# Fitting a helical minibinder to a DUF3874 domain

A surface that mixes exposed rings, short aliphatic patches and charged groups poses a chemical problem: a binder must cover the nonpolar parts without leaving buried polar groups unpaired. The target here, a DUF3874 domain-containing protein from Parabacteroides, offered such a surface across its helices and loops.

Target sequence: MKITPSFYRISAEEDVFNRYYHKPLPNESVKTYSAAEIYRRLKQKSPESMRNVSVQRLAQTLSAIGIERIHTRYGNLYRVVSYPSQ

Starting binder, 93 residues: NRERERKRRIVRELMERFREEVRREKTGREQKYAFYRFYNYLGRLGIKNLEEAAARASKIILEAIKRHGEDRPVLTERDLDRIERIFLDAVDQ

Here is the predicted structure of the unmutated complex.
């Protein structure tokens, strides 16, 4: 019998994000992307899972899971690491 | 307190998921990626010094890969117990 606590109820966009990106460790080389850039890639990779997900909803999820946001004059960028070959 | 005990329970549950993935994976590379997924899920818990704990835990994984090579499973149950302790200690502060 499995107990599913509320924390394990991961949204579709978080689940897709976790397949392609992760939070950086303190000494890890990172790239920065806007939420729109990350959204575009996740939508391309999993269009059905992302069907009802907006860029704004993705941005809220990235902040909620602790992805660092950098404020720039051109908008907000998120510090992430991509898995190799994806 | 209740919040600390809730966080400890969630860490143990996520750790069991991580152990299952590690046991299933055929390479140290895949085991490392399983750890990164585990680290992502911890992000909602508000653990003080989470990044420092993750850096310490990742050293266990990286040293195992250096010792045994990335193309075979490298994490032992003892390694997994050490990783769990690091995060439970981080919850306790």
């Amino acid at each position: 019998m499995k107990i599913t606590p509320s924390f394990y109820r991961i949204s579709a966009e978080e689940d897709v994000f976790n397949r392609y990106y992760h939070k950086p460790l303190p000494n890890e080389s990172v790239k920065t992307y806007s939420a729109a850039e990350i959204y575009r890639r996740l939508k391309q990779k999993s269009p059905e899972s992302m069907r009802n997900v907006s860029v704004q909803r993705l941005a809220q999820t990235l902040s909620a899971i602790g992805i660092e946001r950098i404020h720039t004059r051109y908008g907000n960028l998120y510090r992430v690491v991509s898995y190799p070959s994806q | 307190n209740r919040e600390r005990e809730r966080k400890r329970r969630i860490v143990r549950e996520l750790m069991e998921r991580f152990r299952e993935e590690v046991r299933r994976e055929k390479t140290g590379r895949e085991q490392k990626y399983a750890f990164y997924r585990f680290y992502n899920y911890l992000g909602r818990l508000g653990i003080k010094n989470l990044e420092e704990a993750a850096a310490r835990a990742s050293k266990i994984i990286l040293e195992a890969i250096k010792r045994h090579g990335e193309d075979r499973p490298v994490l032992t149950e003892r390694d997994l117990d050490r990783i769990e302790r690091i995060f439970l200690d981080a919850v306790d502060q």

All structures and binding effects came from computation rather than measurement. Each trial altered the baseline, the best design up to that point, and was compared with it.

## The target's 22–26 loop and its flanks

The first trial made the change A54M, and the model expected binding to fall. Ala54, on binder helix 3, had only grazed the target's Leu25. Methionine may have been too long for the space, but the variant had no reliable binding pose to confirm this.

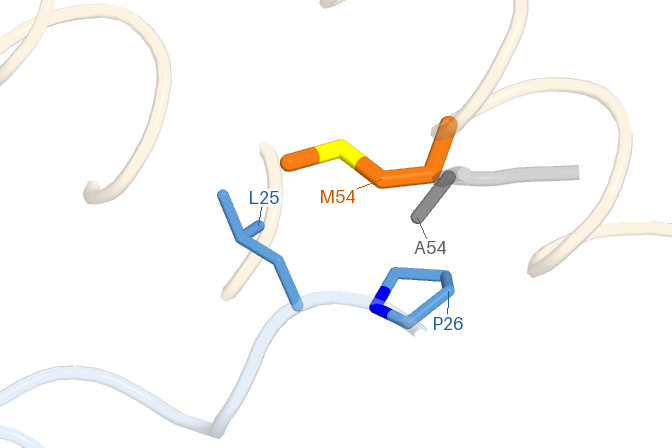
A54M near the target's Leu25 and Pro26, with the old side chain gray, the new one orange and target residues blue. The close-ups each come from a single predicted structure, whose polar contacts are dashed; only those that persist from model to model count as bonds in the text.

For the variant with Y36I and Y39V, predicted affinity fell. On binder helix 2, Tyr36 had rested against the target's His22, Leu25 and Tyr83, while Tyr39 had covered Lys23 and Leu25 and hydrogen-bonded to the Pro24 backbone. No dependable pose remained. Short, branched side chains probably could not span these surfaces, and valine lacks the hydroxyl.

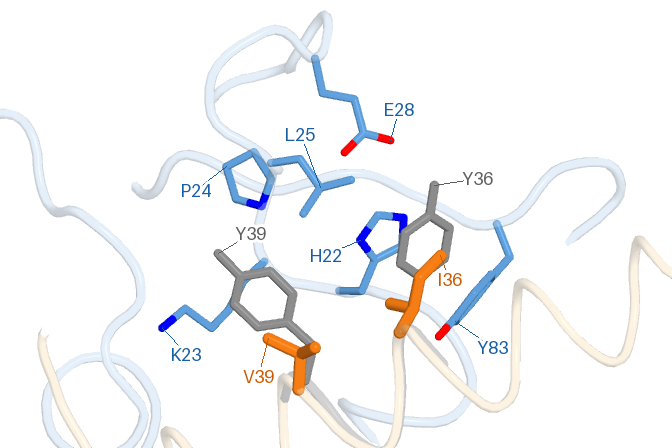
Y36I and Y39V laid onto the earlier pose, beside the target's His22 to Leu25, Glu28 and Tyr83.

Together, E13Q, Y33L and Y36R made the modelled interaction weaker and left the pose uncertain. The binder's Glu13 had touched the target's Pro5, and its Tyr33 had lain against Tyr83 and Pro84. Losing rings at both 33 and 36 was a plausible cause, though the three effects could not be separated.

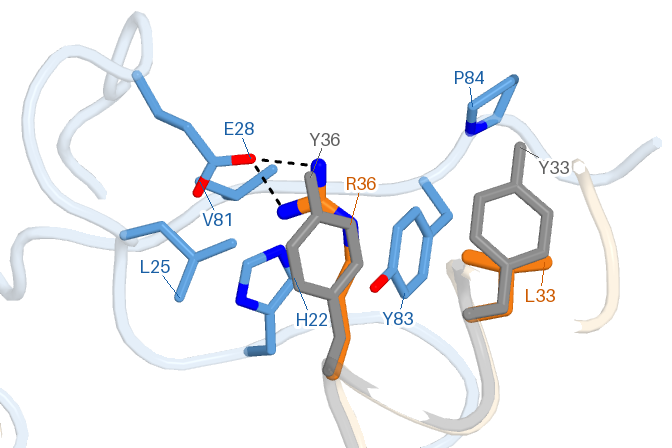
Y36R and Y33L with the target's His22, Leu25, Glu28, Val81, Tyr83 and Pro84.

In this binder, A55R reduced predicted binding. The methyl group of Ala55 had sat against the target's Pro26. With arginine no convincing pose emerged, suggesting little room for a long, charged side chain.

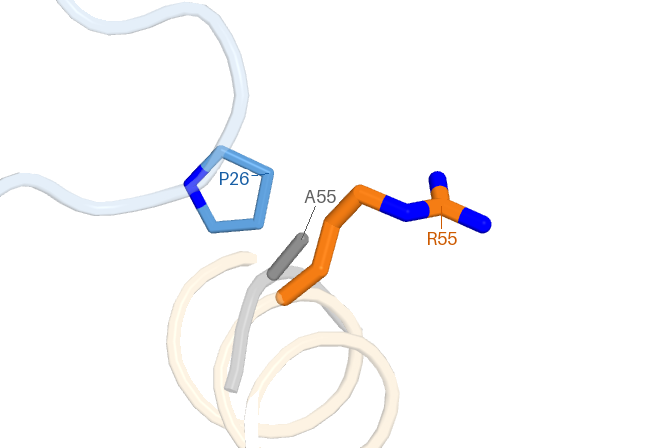
A55R beside the target's Pro26.

The verdict on G43V was poorer predicted binding. Gly43 of helix 2 had brushed the target's Lys23, Ala64 and Ile65. The variant could not be placed reliably, perhaps because valine obstructed a close approach that glycine allowed.

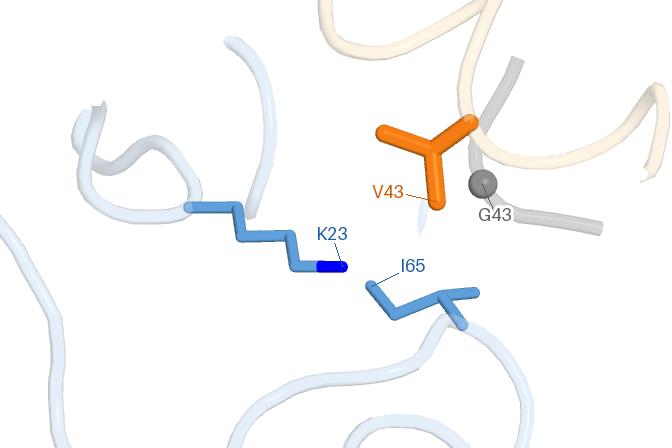
G43V with the target's Lys23 and Ile65.

The complex bearing L14V, R17P and R44Q was likely looser, and its geometry was unresolved. On binder helix 1, Leu14 had contacted the target's Tyr8, and Arg17 had skimmed its Ile10. Arg44 of helix 2 had formed a salt bridge with the target's Glu14 while lying across Ala64 and Ile65. Neutral glutamine cannot replace that charge, and proline disrupts helices, so several explanations were possible.

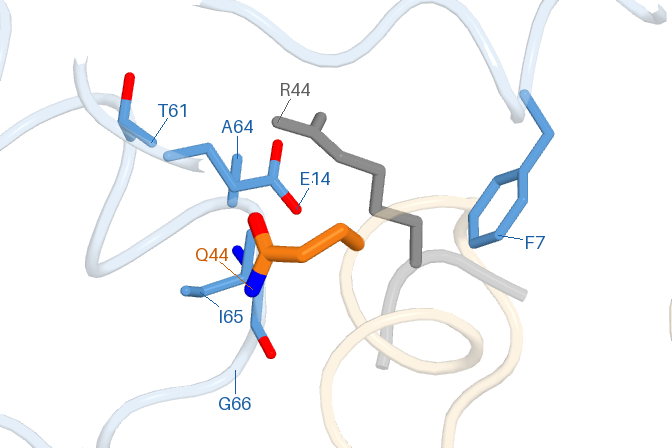
R44Q laid onto the earlier pose, near the target's Phe7, Glu14, Thr61, Ala64, Ile65 and Gly66.

For A55S, the model expected binding to hold. Serine kept the contact with the target's Pro26, although the binder's distant Leu14 slipped off Tyr8. Set beside the arginine result, this suggested that small size mattered more at position 55 than strict hydrophobicity. The baseline retained alanine.

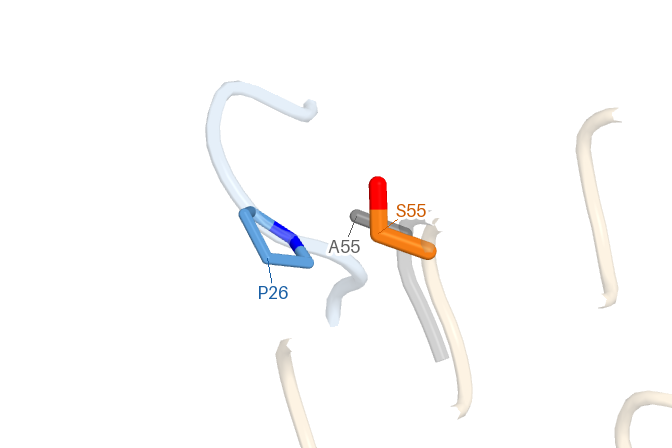
A55S beside the target's Pro26.

With I10S, Y36D and R44P combined, predicted affinity dropped and no trustworthy pose was found. The binder gave up the isoleucine that had met the target's Phe7, the ring against His22 and Tyr83, and the charge paired with Glu14. Proline may also have distorted helix 2.

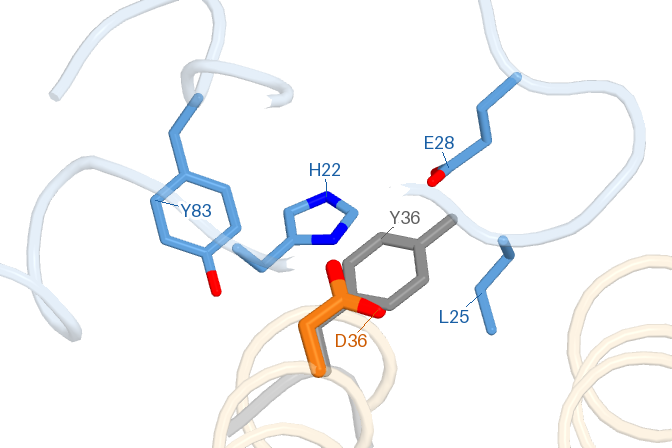
Y36D among the target's His22, Leu25, Glu28 and Tyr83.

## The target's N-terminal segment and the binder's periphery

The pair I10Y and Y41R made the modelled interaction much stronger and became the baseline. The binder's Tyr10 met the target's Phe7, as isoleucine had. Tyr41 had lain on the target's Ile10, whereas Arg41 barely reached Asn18, and the binder's Tyr36 lost touch with Leu25. These contacts did not explain so large a gain. A positive charge near the target's Glu14 and Asp15 might have helped, but neither change was tested alone.

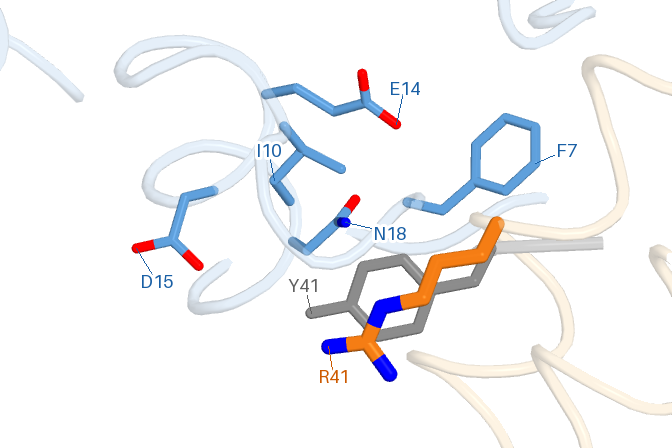
Y41R with the target's Phe7, Ile10, Glu14, Asp15 and Asn18.

R4K boosted predicted binding and was carried forward. Neither residue at this helix 1 position touched the target consistently, so the contacts offered no explanation.

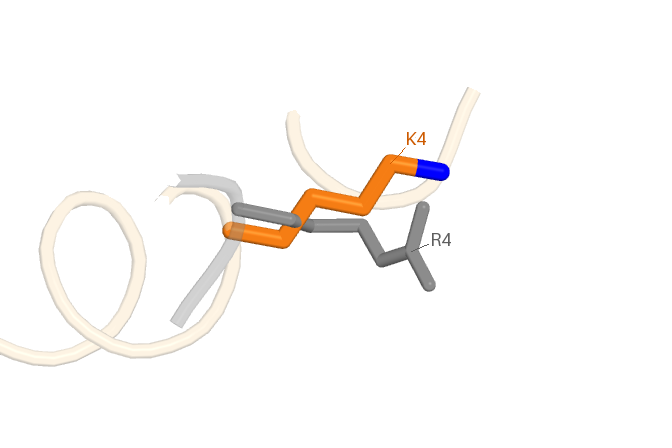
R4K, with no target residue close enough to be drawn.

L14M left predicted binding essentially unaffected and was not adopted. The binder's Leu14 by now had no persistent target contact, and methionine merely grazed Tyr8. The binder's Tyr10 and Glu13 also settled against that ring, without evident benefit.

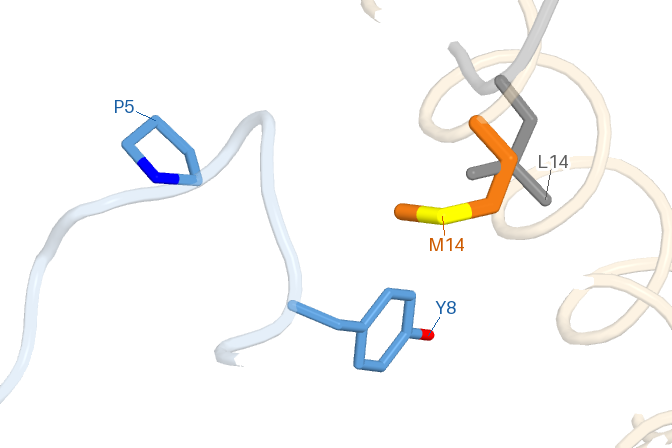
L14M near the target's Pro5 and Tyr8.

The complex carrying Y10W and Y36Q was likely far looser, with no well-defined pose. The binder's Tyr10 had lacked a steady partner in this baseline, but Tyr36 had still joined the target's His22 and Tyr83. Losing that ring was a reasonable suspect, although tryptophan's bulk could have contributed.

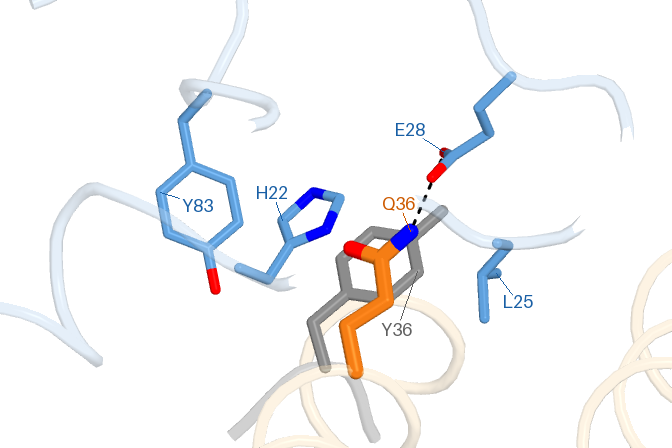
Y36Q among the target's His22, Leu25, Glu28 and Tyr83.

For L14R, the model expected binding to fall sharply. Like leucine, arginine found no stable partner. The binder's Lys7 gained contact with the target's Phe7, its Tyr10 met Tyr8 and its Glu13 hydrogen-bonded to Tyr8, while its Arg37 left Asn18. The contacts hardly accounted for the size of the loss, but charge may have been unwelcome at a position that accepted leucine and methionine.

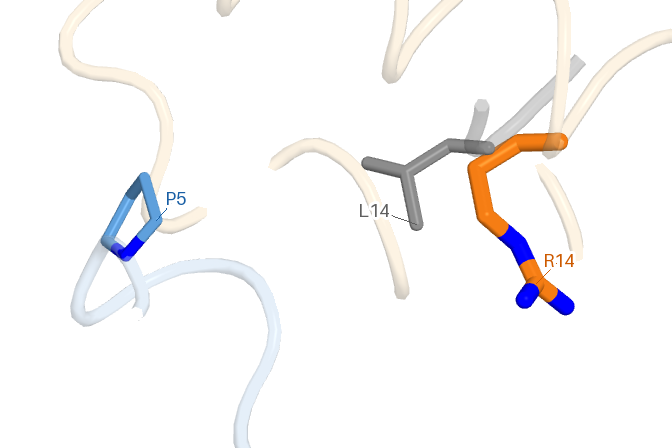
L14R near the target's Pro5.

For the E77D variant, predicted affinity stayed level. This shortened an acidic side chain on binder helix 4, which had no lasting target contact in either form. The baseline kept glutamate.

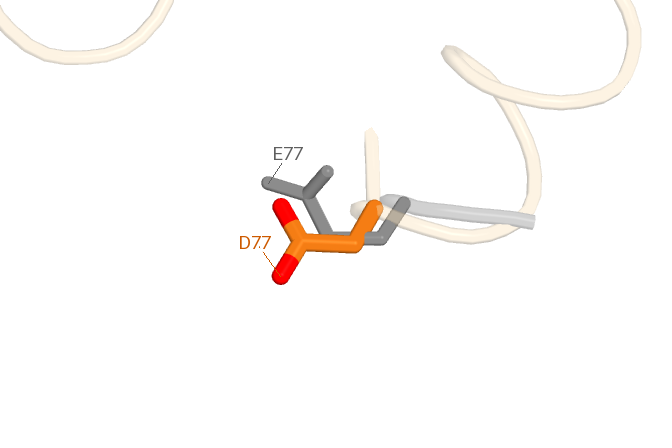
E77D, with no target residue within drawing range.

## The surface from target Tyr8 to Tyr83

R37Y, F38L and S58A together strengthened the modelled interaction, and all were retained. The binder's Arg37 had leaned on the target's Asn18. Tyr37 kept that contact, covered Ile10 and hydrogen-bonded to Asp15, offering a ring to the nonpolar residue and a hydroxyl to the acid. The binder's Tyr10 and Glu13 also gained contact with Tyr8. Position 38 remained without a steady partner and position 58 still just brushed the target's Leu25. Tyr37 was thus the most visible contributor, though its effect was not isolated.

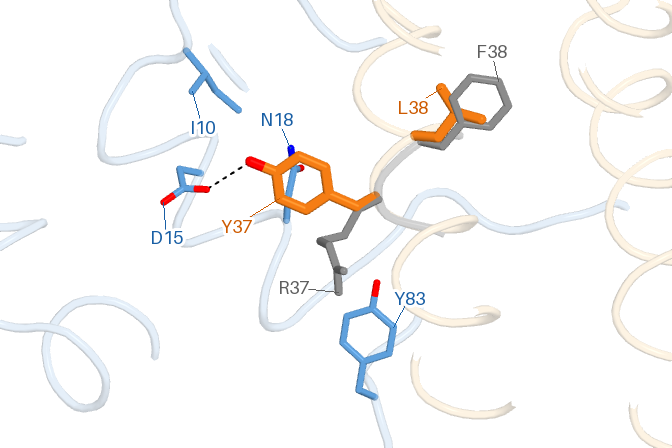
R37Y and F38L with the target's Ile10, Asp15, Asn18 and Tyr83.

E13R with Y33W greatly reduced predicted binding. Arg13 lost the contact that glutamate had made with the target's Tyr8. Whereas Tyr33 had touched only Tyr83, Trp33 spread over Tyr20 to His22 and Val81 to Tyr83, and the pose shifted. The binder's Lys32 and Tyr36 formed polar links to the target's Glu28, and its Phe35 reached Leu25, but Tyr10 left Phe7 and Tyr8, and Tyr36 left Tyr83. The new contacts apparently did not repay those they displaced.

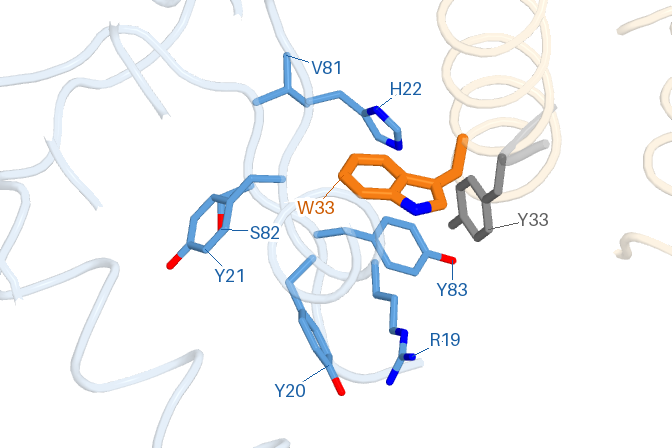
Y33W with the target's Arg19 to His22 and Val81 to Tyr83.

L14M, tried on the newer baseline, gave improved predicted binding and was kept. Where leucine had no steady contact, methionine now nestled against the target's Tyr8, a favorable pairing of flexible thioether and aromatic ring. Since the same change had been neutral earlier, the intervening changes at 37, 38 and 58 may have brought that ring within better reach.

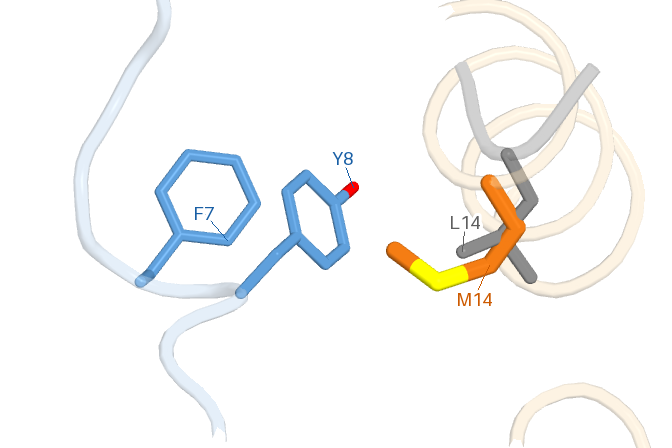
L14M beside the target's Phe7 and Tyr8.

The complex with R9E and Y33F was likely no different in strength, so neither change was adopted. The binder's Glu9 stayed against the target's Tyr8, as arginine had, and added a hydrogen bond to it. Phe33 kept Tyr83 and also reached Arg19, while the binder's Tyr36 hydrogen-bonded to Glu28. Exposed hydrogen bonds compete with water, which may be why these added little.

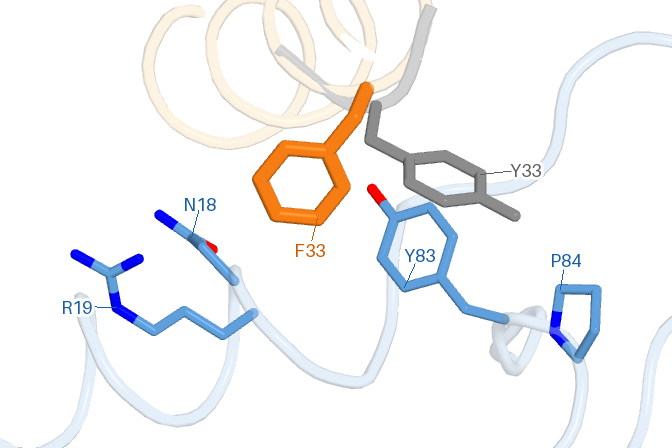
Y33F with the target's Asn18, Arg19, Tyr83 and Pro84.

## The interface as a whole

The best design carried R4K, I10Y, L14M, R37Y, F38L, Y41R and S58A. It was predicted to bind far better than the starting binder, through a confidently modelled interface.

Final binder: NREKERKRRYVREMMERFREEVRREKTGREQKYAFYYLYNRLGRLGIKNLEEAAARAAKIILEAIKRHGEDRPVLTERDLDRIERIFLDAVDQ

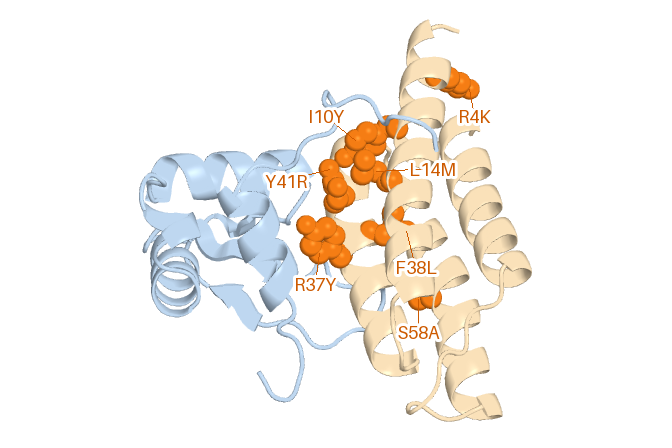
The final complex, with the target pale blue, the binder pale orange and side chains that differ from the start as orange spheres.

The predictions favored an aromatic face on binder helix 2: Tyr33 against the target's Tyr83, Tyr36 against His22 and Tyr83, Tyr37 across Ile10, Asp15 and Asn18, and Tyr39 along Lys23 to Leu25. Phenylalanine appeared acceptable at 33. Polar groups anchored this face. The binder's Asn40, never varied, hydrogen-bonded to the target's Asn18 and the backbones of Tyr21 and Lys23. Its Arg41 bonded to the Tyr8 backbone in the final model, and its Arg44 paired with Glu14.

On helix 1, the models favored enclosing the target's Tyr8 with Arg9, Tyr10, Glu13 and a nonpolar residue at 14, preferably methionine in the final setting. Where the binder approached the target closely, they preferred small residues: glycine at 43, alanine at 54, and alanine or serine at 55.

The predictions argued against enlarging those small residues or placing arginine at 14. They also disfavored removing Tyr36, Tyr39 or Arg44, introducing helical prolines, and putting tryptophan at 10 or 33, although those changes were only tested in combinations.